# Reshaping an antibody against the ferric uptake regulation protein

The surface this antibody covers on the ferric uptake regulation protein of Staphylococcus epidermidis centres on a helix bearing both aromatic and charged side chains, and extends onto neighbouring strands. The binder is an Fv, made of heavy and light variable domains. Nothing here has been assayed: all structures and effects on binding are a model's predictions.

Target sequence: MNTNDAIKVLKENGLKYTDKRKDMLDIFVKEDKYLNAKHIQQQMDKDYPGISFDTVYRNLHLFKDLGIIESTELDGEMKFRIACTNHHHHHFICENCGETKVIDFCPIEKIKSQLPNVNIHTHKLEVYGICEECQRKAN

Starting antibody: VH: QVQLVQSGAEVKKPGASVKVSCKASGYTFTTYFINWVRQAPGQGLEWMGEITPEYDLTYYDEKFQGRVTMTRDTSISTAYMELSRLRSDDTAVYYCAREEHNDRINRLYWGQGTTVTVSS VL: DIQMTQSPSFLSASVGDRVTITCRASQSVVFLLAWYQQKPEKAPKRLIYKASNLESGVPSRFSGSGSGTEFTLTISSLQPEDFATYYCQQKLDFQYTFGQGTKLEIK

Here is the predicted structure of the unmutated complex.
Amino acid sequence: MNTNDAIKVLKENGLKYTDKRKDMLDIFVKEDKYLNAKHIQQQMDKDYPGISFDTVYRNLHLFKDLGIIESTELDGEMKFRIACTNHHHHHFICENCGETKVIDFCPIEKIKSQLPNVNIHTHKLEVYGICEECQRKAN
Amino acid sequence: QVQLVQSGAEVKKPGASVKVSCKASGYTFTTYFINWVRQAPGQGLEWMGEITPEYDLTYYDEKFQGRVTMTRDTSISTAYMELSRLRSDDTAVYYCAREEHNDRINRLYWGQGTTVTVSS
Amino acid sequence: DIQMTQSPSFLSASVGDRVTITCRASQSVVFLLAWYQQKPEKAPKRLIYKASNLESGVPSRFSGSGSGTEFTLTISSLQPEDFATYYCQQKLDFQYTFGQGTKLEIK
Repeated sequence: MNTNDAIKVLKENGLKYTDKRKDMLDIFVKEDKYLNAKHIQQQMDKDYPGISFDTVYRNLHLFKDLGIIESTELDGEMKFRIACTNHHHHHFICENCGETKVIDFCPIEKIKSQLPNVNIHTHKLEVYGICEECQRKAN
Repeated sequence: QVQLVQSGAEVKKPGASVKVSCKASGYTFTTYFINWVRQAPGQGLEWMGEITPEYDLTYYDEKFQGRVTMTRDTSISTAYMELSRLRSDDTAVYYCAREEHNDRINRLYWGQGTTVTVSS
Repeated sequence: DIQMTQSPSFLSASVGDRVTITCRASQSVVFLLAWYQQKPEKAPKRLIYKASNLESGVPSRFSGSGSGTEFTLTISSLQPEDFATYYCQQKLDFQYTFGQGTKLEIK
């Protein structure tokens, strides 16, 4: 999802466009990885000196509730990233830097064939490891 | 498994305060919201407020502003709701609840409830 | 503060009936609305989240629809275990108000 798509989601749901909301979304689109709320507040402070953490935090959770960003727990901390446009997708997540890669394959049909008498209600698939960049830096 | 265990029933007089605890287990306490909801006898559900344990941010319903304080102790994975200047109409069952924020597994977990009775 | 009004407050129906419960918000809550079922002496159980998404383990006879200010919960064919009190809750912007409830009883 790019910034213009995210702004369209806000407008389609009757929510006000603001420069702060746009600039906050731009951080997520540009970095395209899982970021904690303090990182967002620190980046926003550069252009909006004295922006409160509460203001940032409320907007992050609004964006999450609308499906513009998504969250995960990483190292005991809640982190956020820009949502993909595909509703059913899985991710690789770098445990060191929060970088993500979309996994376009969903194995649920193969798994179902191995569980023929099971009623599957839901599934969760995320792959964790160390990305190429973080491996290179460790060497 | 996620579990929320609340403190026991309380009997209070008008004008007193009550502090209800909610001990969490089975997940990373700091990364999920805790909601407080109450229900008076024969009445509907009433949202009181929410605490974000990671950042100690609180959001209260207008009806409780100035009387409610929500806190937490992350070292023992416990959230607290304190209601002051109690009235007889504060007699209710008080629940803590945690929402699962996984897009694919969206489950709500409730404490067992704490009965608070306010009588003279 | 966003007020949530449910209708009807009380509903009498028979097993096999189709039932519709309406929830109206005093201002737009987008699609950030949940539906709960509560049986006597029990904690509430969430049925629907974000207006139309069925909670895991909830029977497919339950469905939710709507956006903005008007939402509906539909039970396509009532079962004996569906006689309960139903609540809507708006979840916009950290102010999560409930509707007053709809009691569904056996006719």

Numbering is sequential along each chain and follows no antibody scheme. Binder residues are labelled heavy or light, and all others belong to the target. Each mutant is made from, and compared with, the baseline, meaning the best design so far.

## 1. Heavy positions 31, 55 and 105

This mutant changes heavy threonine 31 to arginine, heavy tyrosine 55 to methionine and heavy isoleucine 105 to histidine. The threonine rests against target Glu73, Gly76, Glu77 and Met78. The tyrosine covers Ala37, Lys38, Phe53 and Tyr57, and the isoleucine grazes Thr122 and Lys124.

The mutant's engagement with the target is predicted to fade. The model cannot place it reliably. Losing the tyrosine's broad packing may matter, but the three effects cannot be separated.

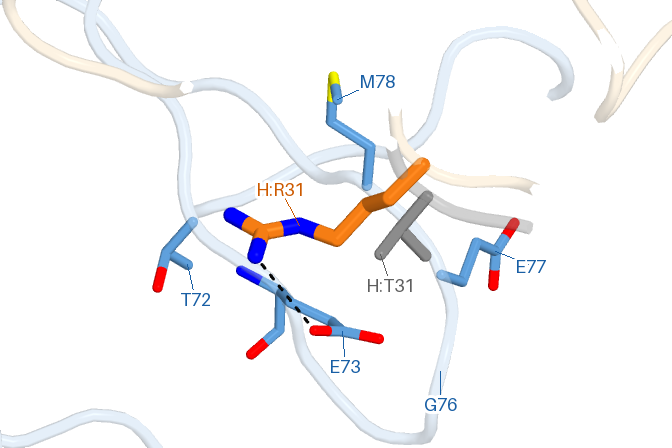
Heavy threonine 31 to arginine, with the old side chain gray, the new one orange, and target residues including Glu73 and Met78 blue. Only one of the repeated predictions is pictured each time, with dashes for its possible hydrogen bonds; the discussion ignores those that don't recur across predictions.

## 2. Light position 94

The substitution is light phenylalanine 94 to glutamate, replacing a ring that lies against target Arg58 and His61.

Predicted binding is worse than that of the baseline, and no dependable pose emerges. Although glutamate could in principle pair with Arg58, the site seems to prefer a flat ring against these side chains.

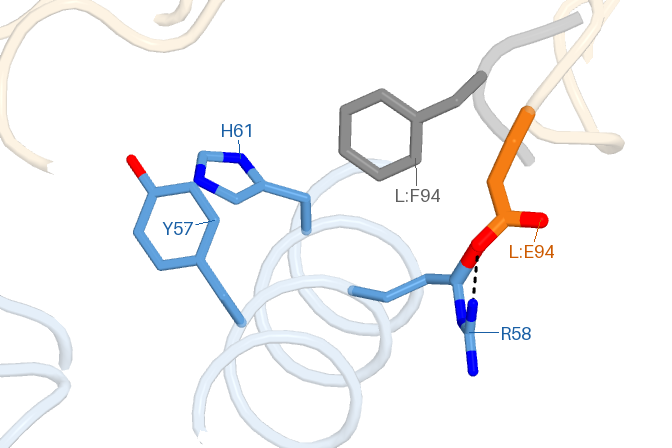
Light phenylalanine 94 to glutamate, beside target Tyr57, Arg58 and His61.

## 3. Heavy positions 33, 54 and 103

Here heavy phenylalanine 33 to aspartate accompanies heavy glutamate 54 to lysine and heavy aspartate 103 to arginine. The phenylalanine contacts target Tyr57 and His61, the glutamate sits near the similarly charged Glu77, and heavy Asp103 brushes Glu70.

In the model, the combination seems unfavorable to binding, and its placement is uncertain. Any benefit from turning positive charges toward acidic residues is apparently outweighed, though no single substitution can be blamed.

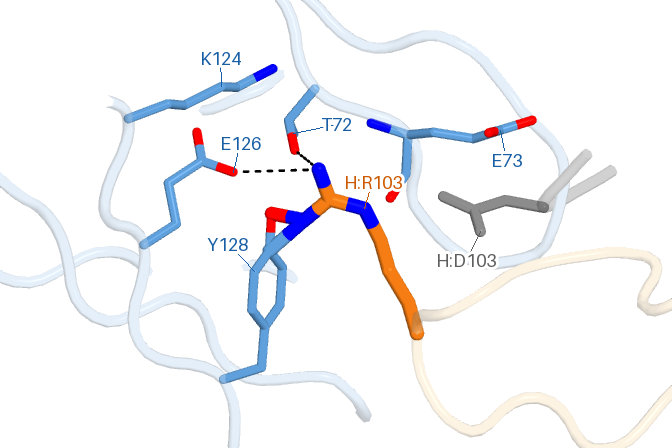
Heavy aspartate 103 to arginine near target Glu73, Lys124 and Glu126, with the old binder laid onto the new pose.

## 4. Heavy position 59

Heavy tyrosine 59 to lysine replaces a residue that hydrogen-bonds to target Asp54 and leans on both Asp54 and Arg58.

Modelled with the target, this mutant is seemingly a slightly weaker binder. Its contacts are unresolved, but lysine's attraction to Asp54 may be offset by repulsion from Arg58.

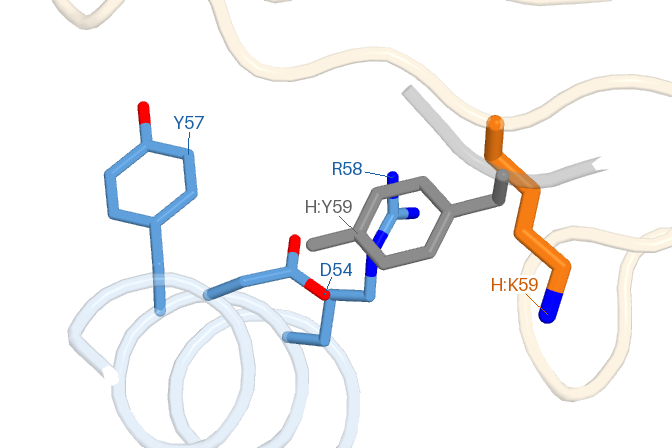
Heavy tyrosine 59 to lysine, beside target Asp54, Tyr57 and Arg58.

## 5. Heavy positions 33 and 102, light position 95

Consider heavy phenylalanine 33 to serine, heavy asparagine 102 to threonine and light glutamine 95 to proline. The phenylalanine meets target Tyr57 and His61, the asparagine meets Lys124, and the glutamine has no lasting target contact.

Relative to the baseline, predicted affinity is lowered. Without a trustworthy pose, the cause stays open. Proline restricts the backbone and could distort the loop carrying light Phe94.

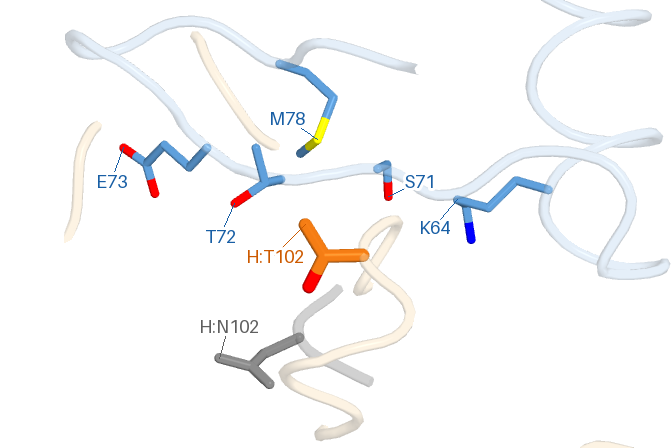
Heavy asparagine 102 to threonine near target Ser71 and Thr72, with the old binder laid onto the new pose.

## 6. Heavy position 103

Heavy aspartate 103 to asparagine alters a residue in the third heavy binding loop, CDR-H3, that only skims target Glu70.

The predicted consequence is strengthened binding, and this mutant becomes the baseline. Asparagine touches Glu70 just as lightly, so contacts alone do not explain the gain. Removing a negative charge while keeping the shape plausibly eases repulsion.

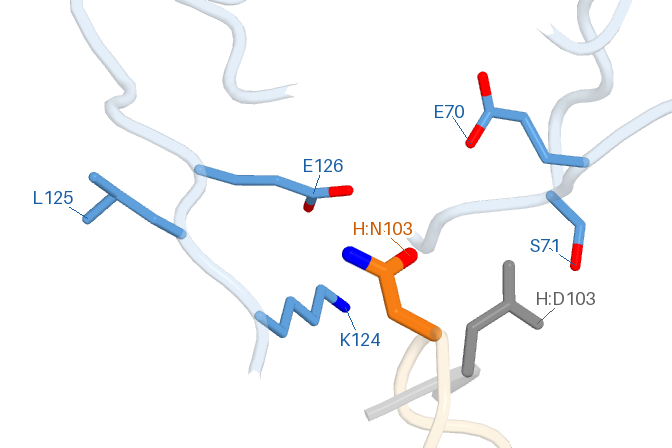
Heavy aspartate 103 to asparagine, beside target Glu70, Ser71 and Glu126.

## 7. Light position 91

The substitution is light lysine 91 to tyrosine, at a position in marginal contact with target Asp65.

Engagement with the target is expected to fade sharply, and the model settles on no clear arrangement. So faint a contact hardly explains the loss; the bulky ring may crowd neighbouring loops.

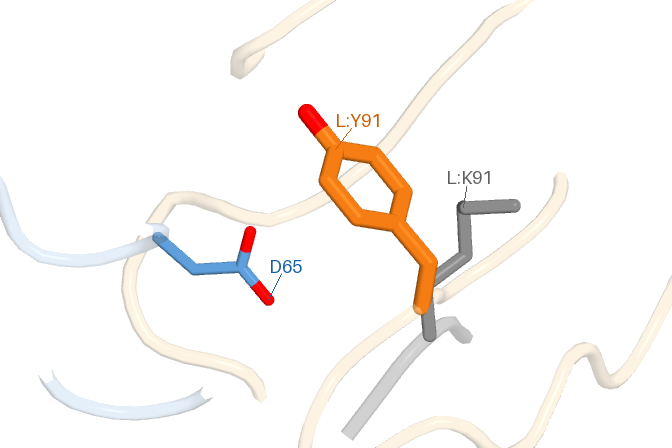
Light lysine 91 to tyrosine, beside target Asp65.

## 8. Heavy positions 31 and 101, light position 93

This mutant combines heavy threonine 31 to valine, heavy histidine 101 to threonine and light aspartate 93 to asparagine. In the baseline, heavy Thr31 contacts target Glu73, Gly76 and Glu77, and heavy His101 grazes Lys64 and Ser71. Light Asp93 holds Arg58 through a salt bridge and a backbone hydrogen bond.

Computed binding is better than that of the baseline, and all three substitutions carry forward. Heavy Val31 also reaches Met78, the backbone of heavy Thr101 hydrogen-bonds to Lys64 and Ser71, and heavy Ile105 settles against Lys124. Light Asn93 scarcely reaches Arg58. The heavy-chain gains may outweigh the lost salt bridge, but the credit belongs to the group.

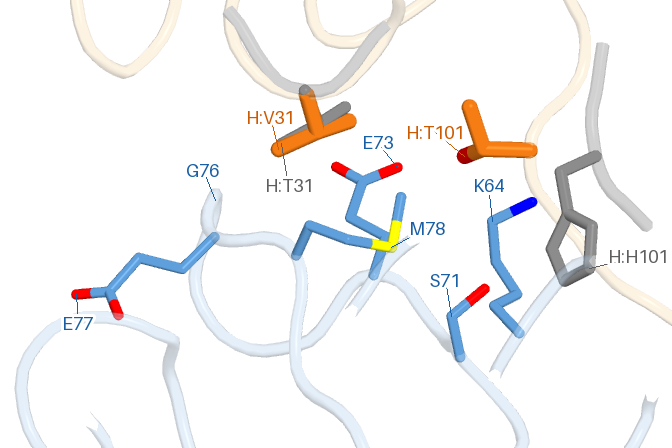
Heavy threonine 31 to valine and heavy histidine 101 to threonine, with target Lys64, Ser71, Glu73 and Met78.

## 9. Heavy position 33

Heavy phenylalanine 33 to tyrosine adds a hydroxyl to the ring facing target Tyr57 and His61.

The substitution seems inconsequential for predicted binding and is not kept. Tyrosine retains the packing and hydrogen-bonds to Tyr57. Heavy Arg104 gains a salt bridge with Glu126, while heavy Glu54 stops packing against Glu77. The new polar bonds may merely repay the cost of displacing water.

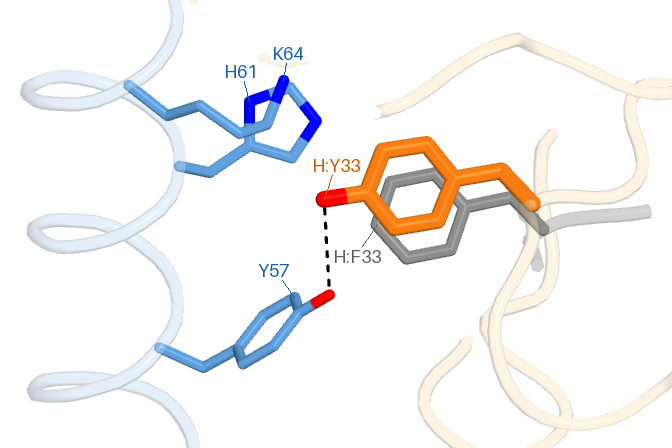
Heavy phenylalanine 33 to tyrosine, beside target Tyr57, His61 and Lys64.

## 10. Heavy positions 31 and 103, light position 31

The substitutions are heavy valine 31 to asparagine, heavy asparagine 103 to aspartate and light phenylalanine 31 to isoleucine. The valine covers target Glu73, Gly76, Glu77 and Met78. Heavy Asn103 now lies against Lys64 and hydrogen-bonds to its backbone, and the phenylalanine touches Leu66.

The modelled mutant appears a far weaker binder, with no reliable pose. Restoring the aspartate reverses an earlier gain, and the other changes may disturb nonpolar packing, though their shares are unknown.

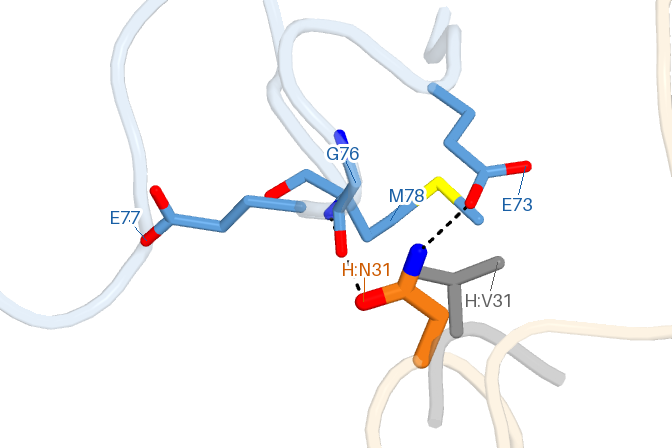
Heavy valine 31 to asparagine, beside target Glu73, Gly76, Glu77 and Met78.

## 11. Heavy position 102

Consider heavy asparagine 102 to threonine, now alone. The asparagine rests against target Lys124.

Predicted affinity is raised, giving a new baseline. Threonine sits against Ser71 and Thr72 instead. Heavy Asn103 forms a backbone-to-backbone hydrogen bond with Ser71, and heavy Arg104 forms a salt bridge with Glu126. Packing of heavy Glu54 against Glu77 and heavy Ile105 against Lys124 is lost. The branched threonine may align the loop with the target's strand, which suggests that mutant 5 suffers from its other substitutions or its different background.

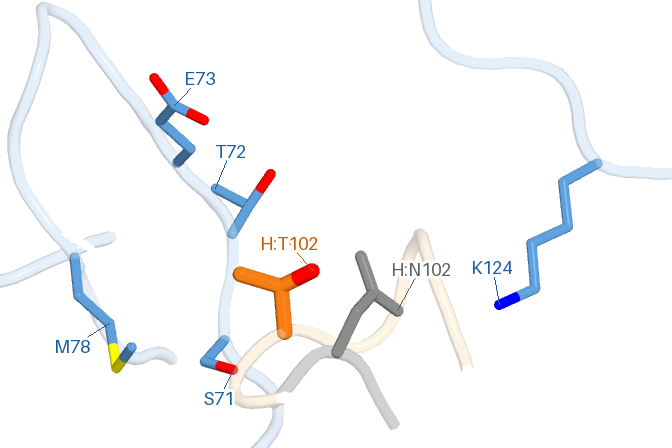
Heavy asparagine 102 to threonine, beside target Ser71, Thr72 and Lys124.

## 12. Heavy position 52

Heavy threonine 52 to histidine enlarges a side chain that abuts target Tyr57.

The computed consequence is slightly strengthened binding, and histidine joins the baseline. It only brushes Tyr57, but heavy Tyr32 now meets Met78, heavy Leu57 meets Asp54, and heavy Asn103 hydrogen-bonds to Tyr34. Heavy Phe33 leaves His61, and heavy Glu54 no longer sits close to the charge of Glu77. The small gain is probably indirect.

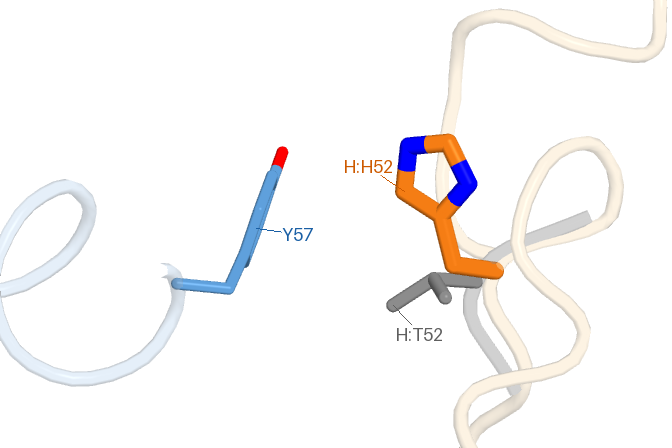
Heavy threonine 52 to histidine, beside target Tyr57.

## 13. Heavy positions 33 and 99, light position 92

Here heavy phenylalanine 33 to serine joins heavy glutamate 99 to methionine and light leucine 92 to phenylalanine. Heavy Phe33 contacts target Tyr57, the glutamate has no consistent target partner, and the leucine skims Leu62.

Engagement is predicted to intensify slightly, and all three enter the baseline. Light Phe92 lies against Leu15, while heavy Ser33 and heavy Met99 make no stable target contact. Heavy His52 gains a hydrogen bond to Tyr57, heavy Val31 meets Gly76, heavy Tyr32 meets Glu73, and heavy Leu57 leaves Asp54. Added nonpolar packing may help, but no substitution is isolated. In this setting, heavy position 33 evidently can do without a ring.

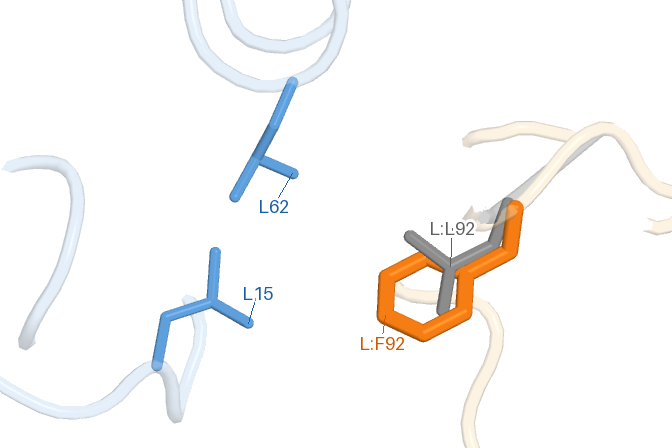
Light leucine 92 to phenylalanine, beside target Leu15 and Leu62.

## 14. Heavy positions 59 and 104, light position 30

This mutant changes heavy tyrosine 59 to lysine, heavy arginine 104 to isoleucine and light valine 30 to alanine. The tyrosine hydrogen-bonds to target Asp54 and touches Arg58, the arginine lies against Tyr128, and the valine meets Asn13.

Predicted binding is on par with that of the baseline, which stands. The pose shifts: heavy Lys59 meets the like-charged Arg58, heavy Ile104 reaches His91, Ile93 and Thr100, and light Ala30 keeps Asn13. Heavy Gln1 and heavy Glu100 gain hydrogen bonds to Asn96 and His61 respectively. Heavy His52 and heavy Tyr55 lose contacts with Tyr57, as does heavy Tyr32 with Glu73. Gains and losses appear to cancel.

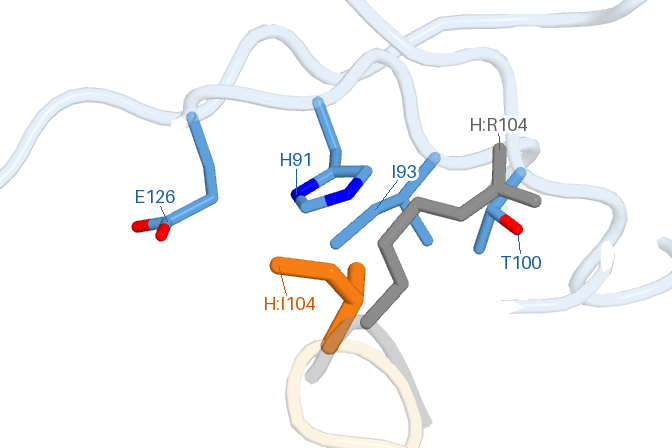
Heavy arginine 104 to isoleucine near target His91, Ile93 and Thr100, with the old binder laid onto the new pose.

## 15. Light position 91

Light lysine 91 to threonine shortens and neutralizes a side chain that just reaches target Asp65.

The model suggests that this is inconsequential for binding, so the baseline keeps lysine. Threonine also grazes Asp65. Light Val30 gains contact with Leu15, light Phe92 with Leu62, and the backbone of light Asn93 with Arg58, without evident benefit. Since the charge seems dispensable, tyrosine's bulk is the likelier problem in mutant 7.

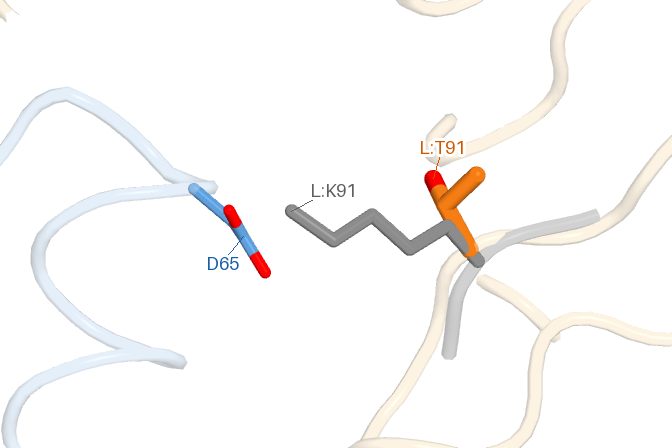
Light lysine 91 to threonine, beside target Asp65.

## The resulting design

Mutant 13 is the best overall. It carries heavy Val31, Ser33, His52, Met99, Thr101, Thr102 and Asn103, with light Phe92 and Asn93. Its predicted binding is far better than the starting antibody's, although the modelled interface is only moderately certain.

Final antibody: VH: QVQLVQSGAEVKKPGASVKVSCKASGYTFTVYSINWVRQAPGQGLEWMGEIHPEYDLTYYDEKFQGRVTMTRDTSISTAYMELSRLRSDDTAVYYCARMETTNRINRLYWGQGTTVTVSS VL: DIQMTQSPSFLSASVGDRVTITCRASQSVVFLLAWYQQKPEKAPKRLIYKASNLESGVPSRFSGSGSGTEFTLTISSLQPEDFATYYCQQKFNFQYTFGQGTKLEIK

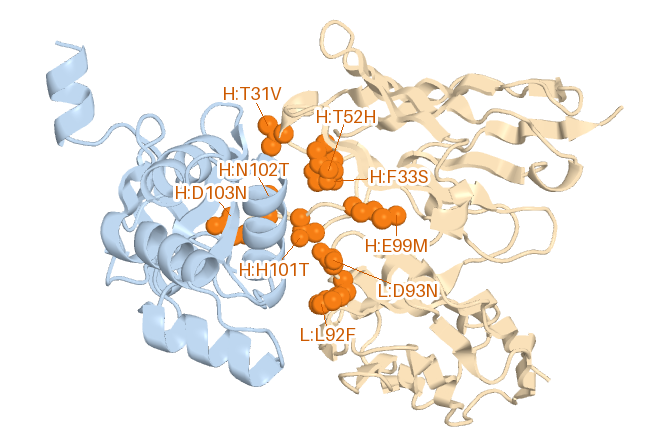
The whole final complex, with the target pale blue, the binder pale orange and side chains that differ from the start as orange spheres.

## What this target wants from a binder

Along the target's helix, the predictions favor aromatic and nonpolar cover for Phe53, Tyr57, Arg58 and His61, supplied by heavy Tyr55, heavy Leu57, heavy Tyr59 and light Phe94. Single substitutions support the ring at light 94 and, more weakly, tyrosine at heavy 59 and histidine at heavy 52.

Beside the target strand from Glu70 to Glu73, they favor compact, neutral, polar residues, most clearly heavy Thr102 and heavy Asn103. Heavy Thr101 near Lys64, heavy Val31 against Met78 and light Phe92 against Leu15 are supported only in combination.

The predictions argue against negative charge at heavy 103 or light 94, and against a bulky ring at light 91. An extra hydrogen bond, as with tyrosine at heavy 33, need not improve predicted binding.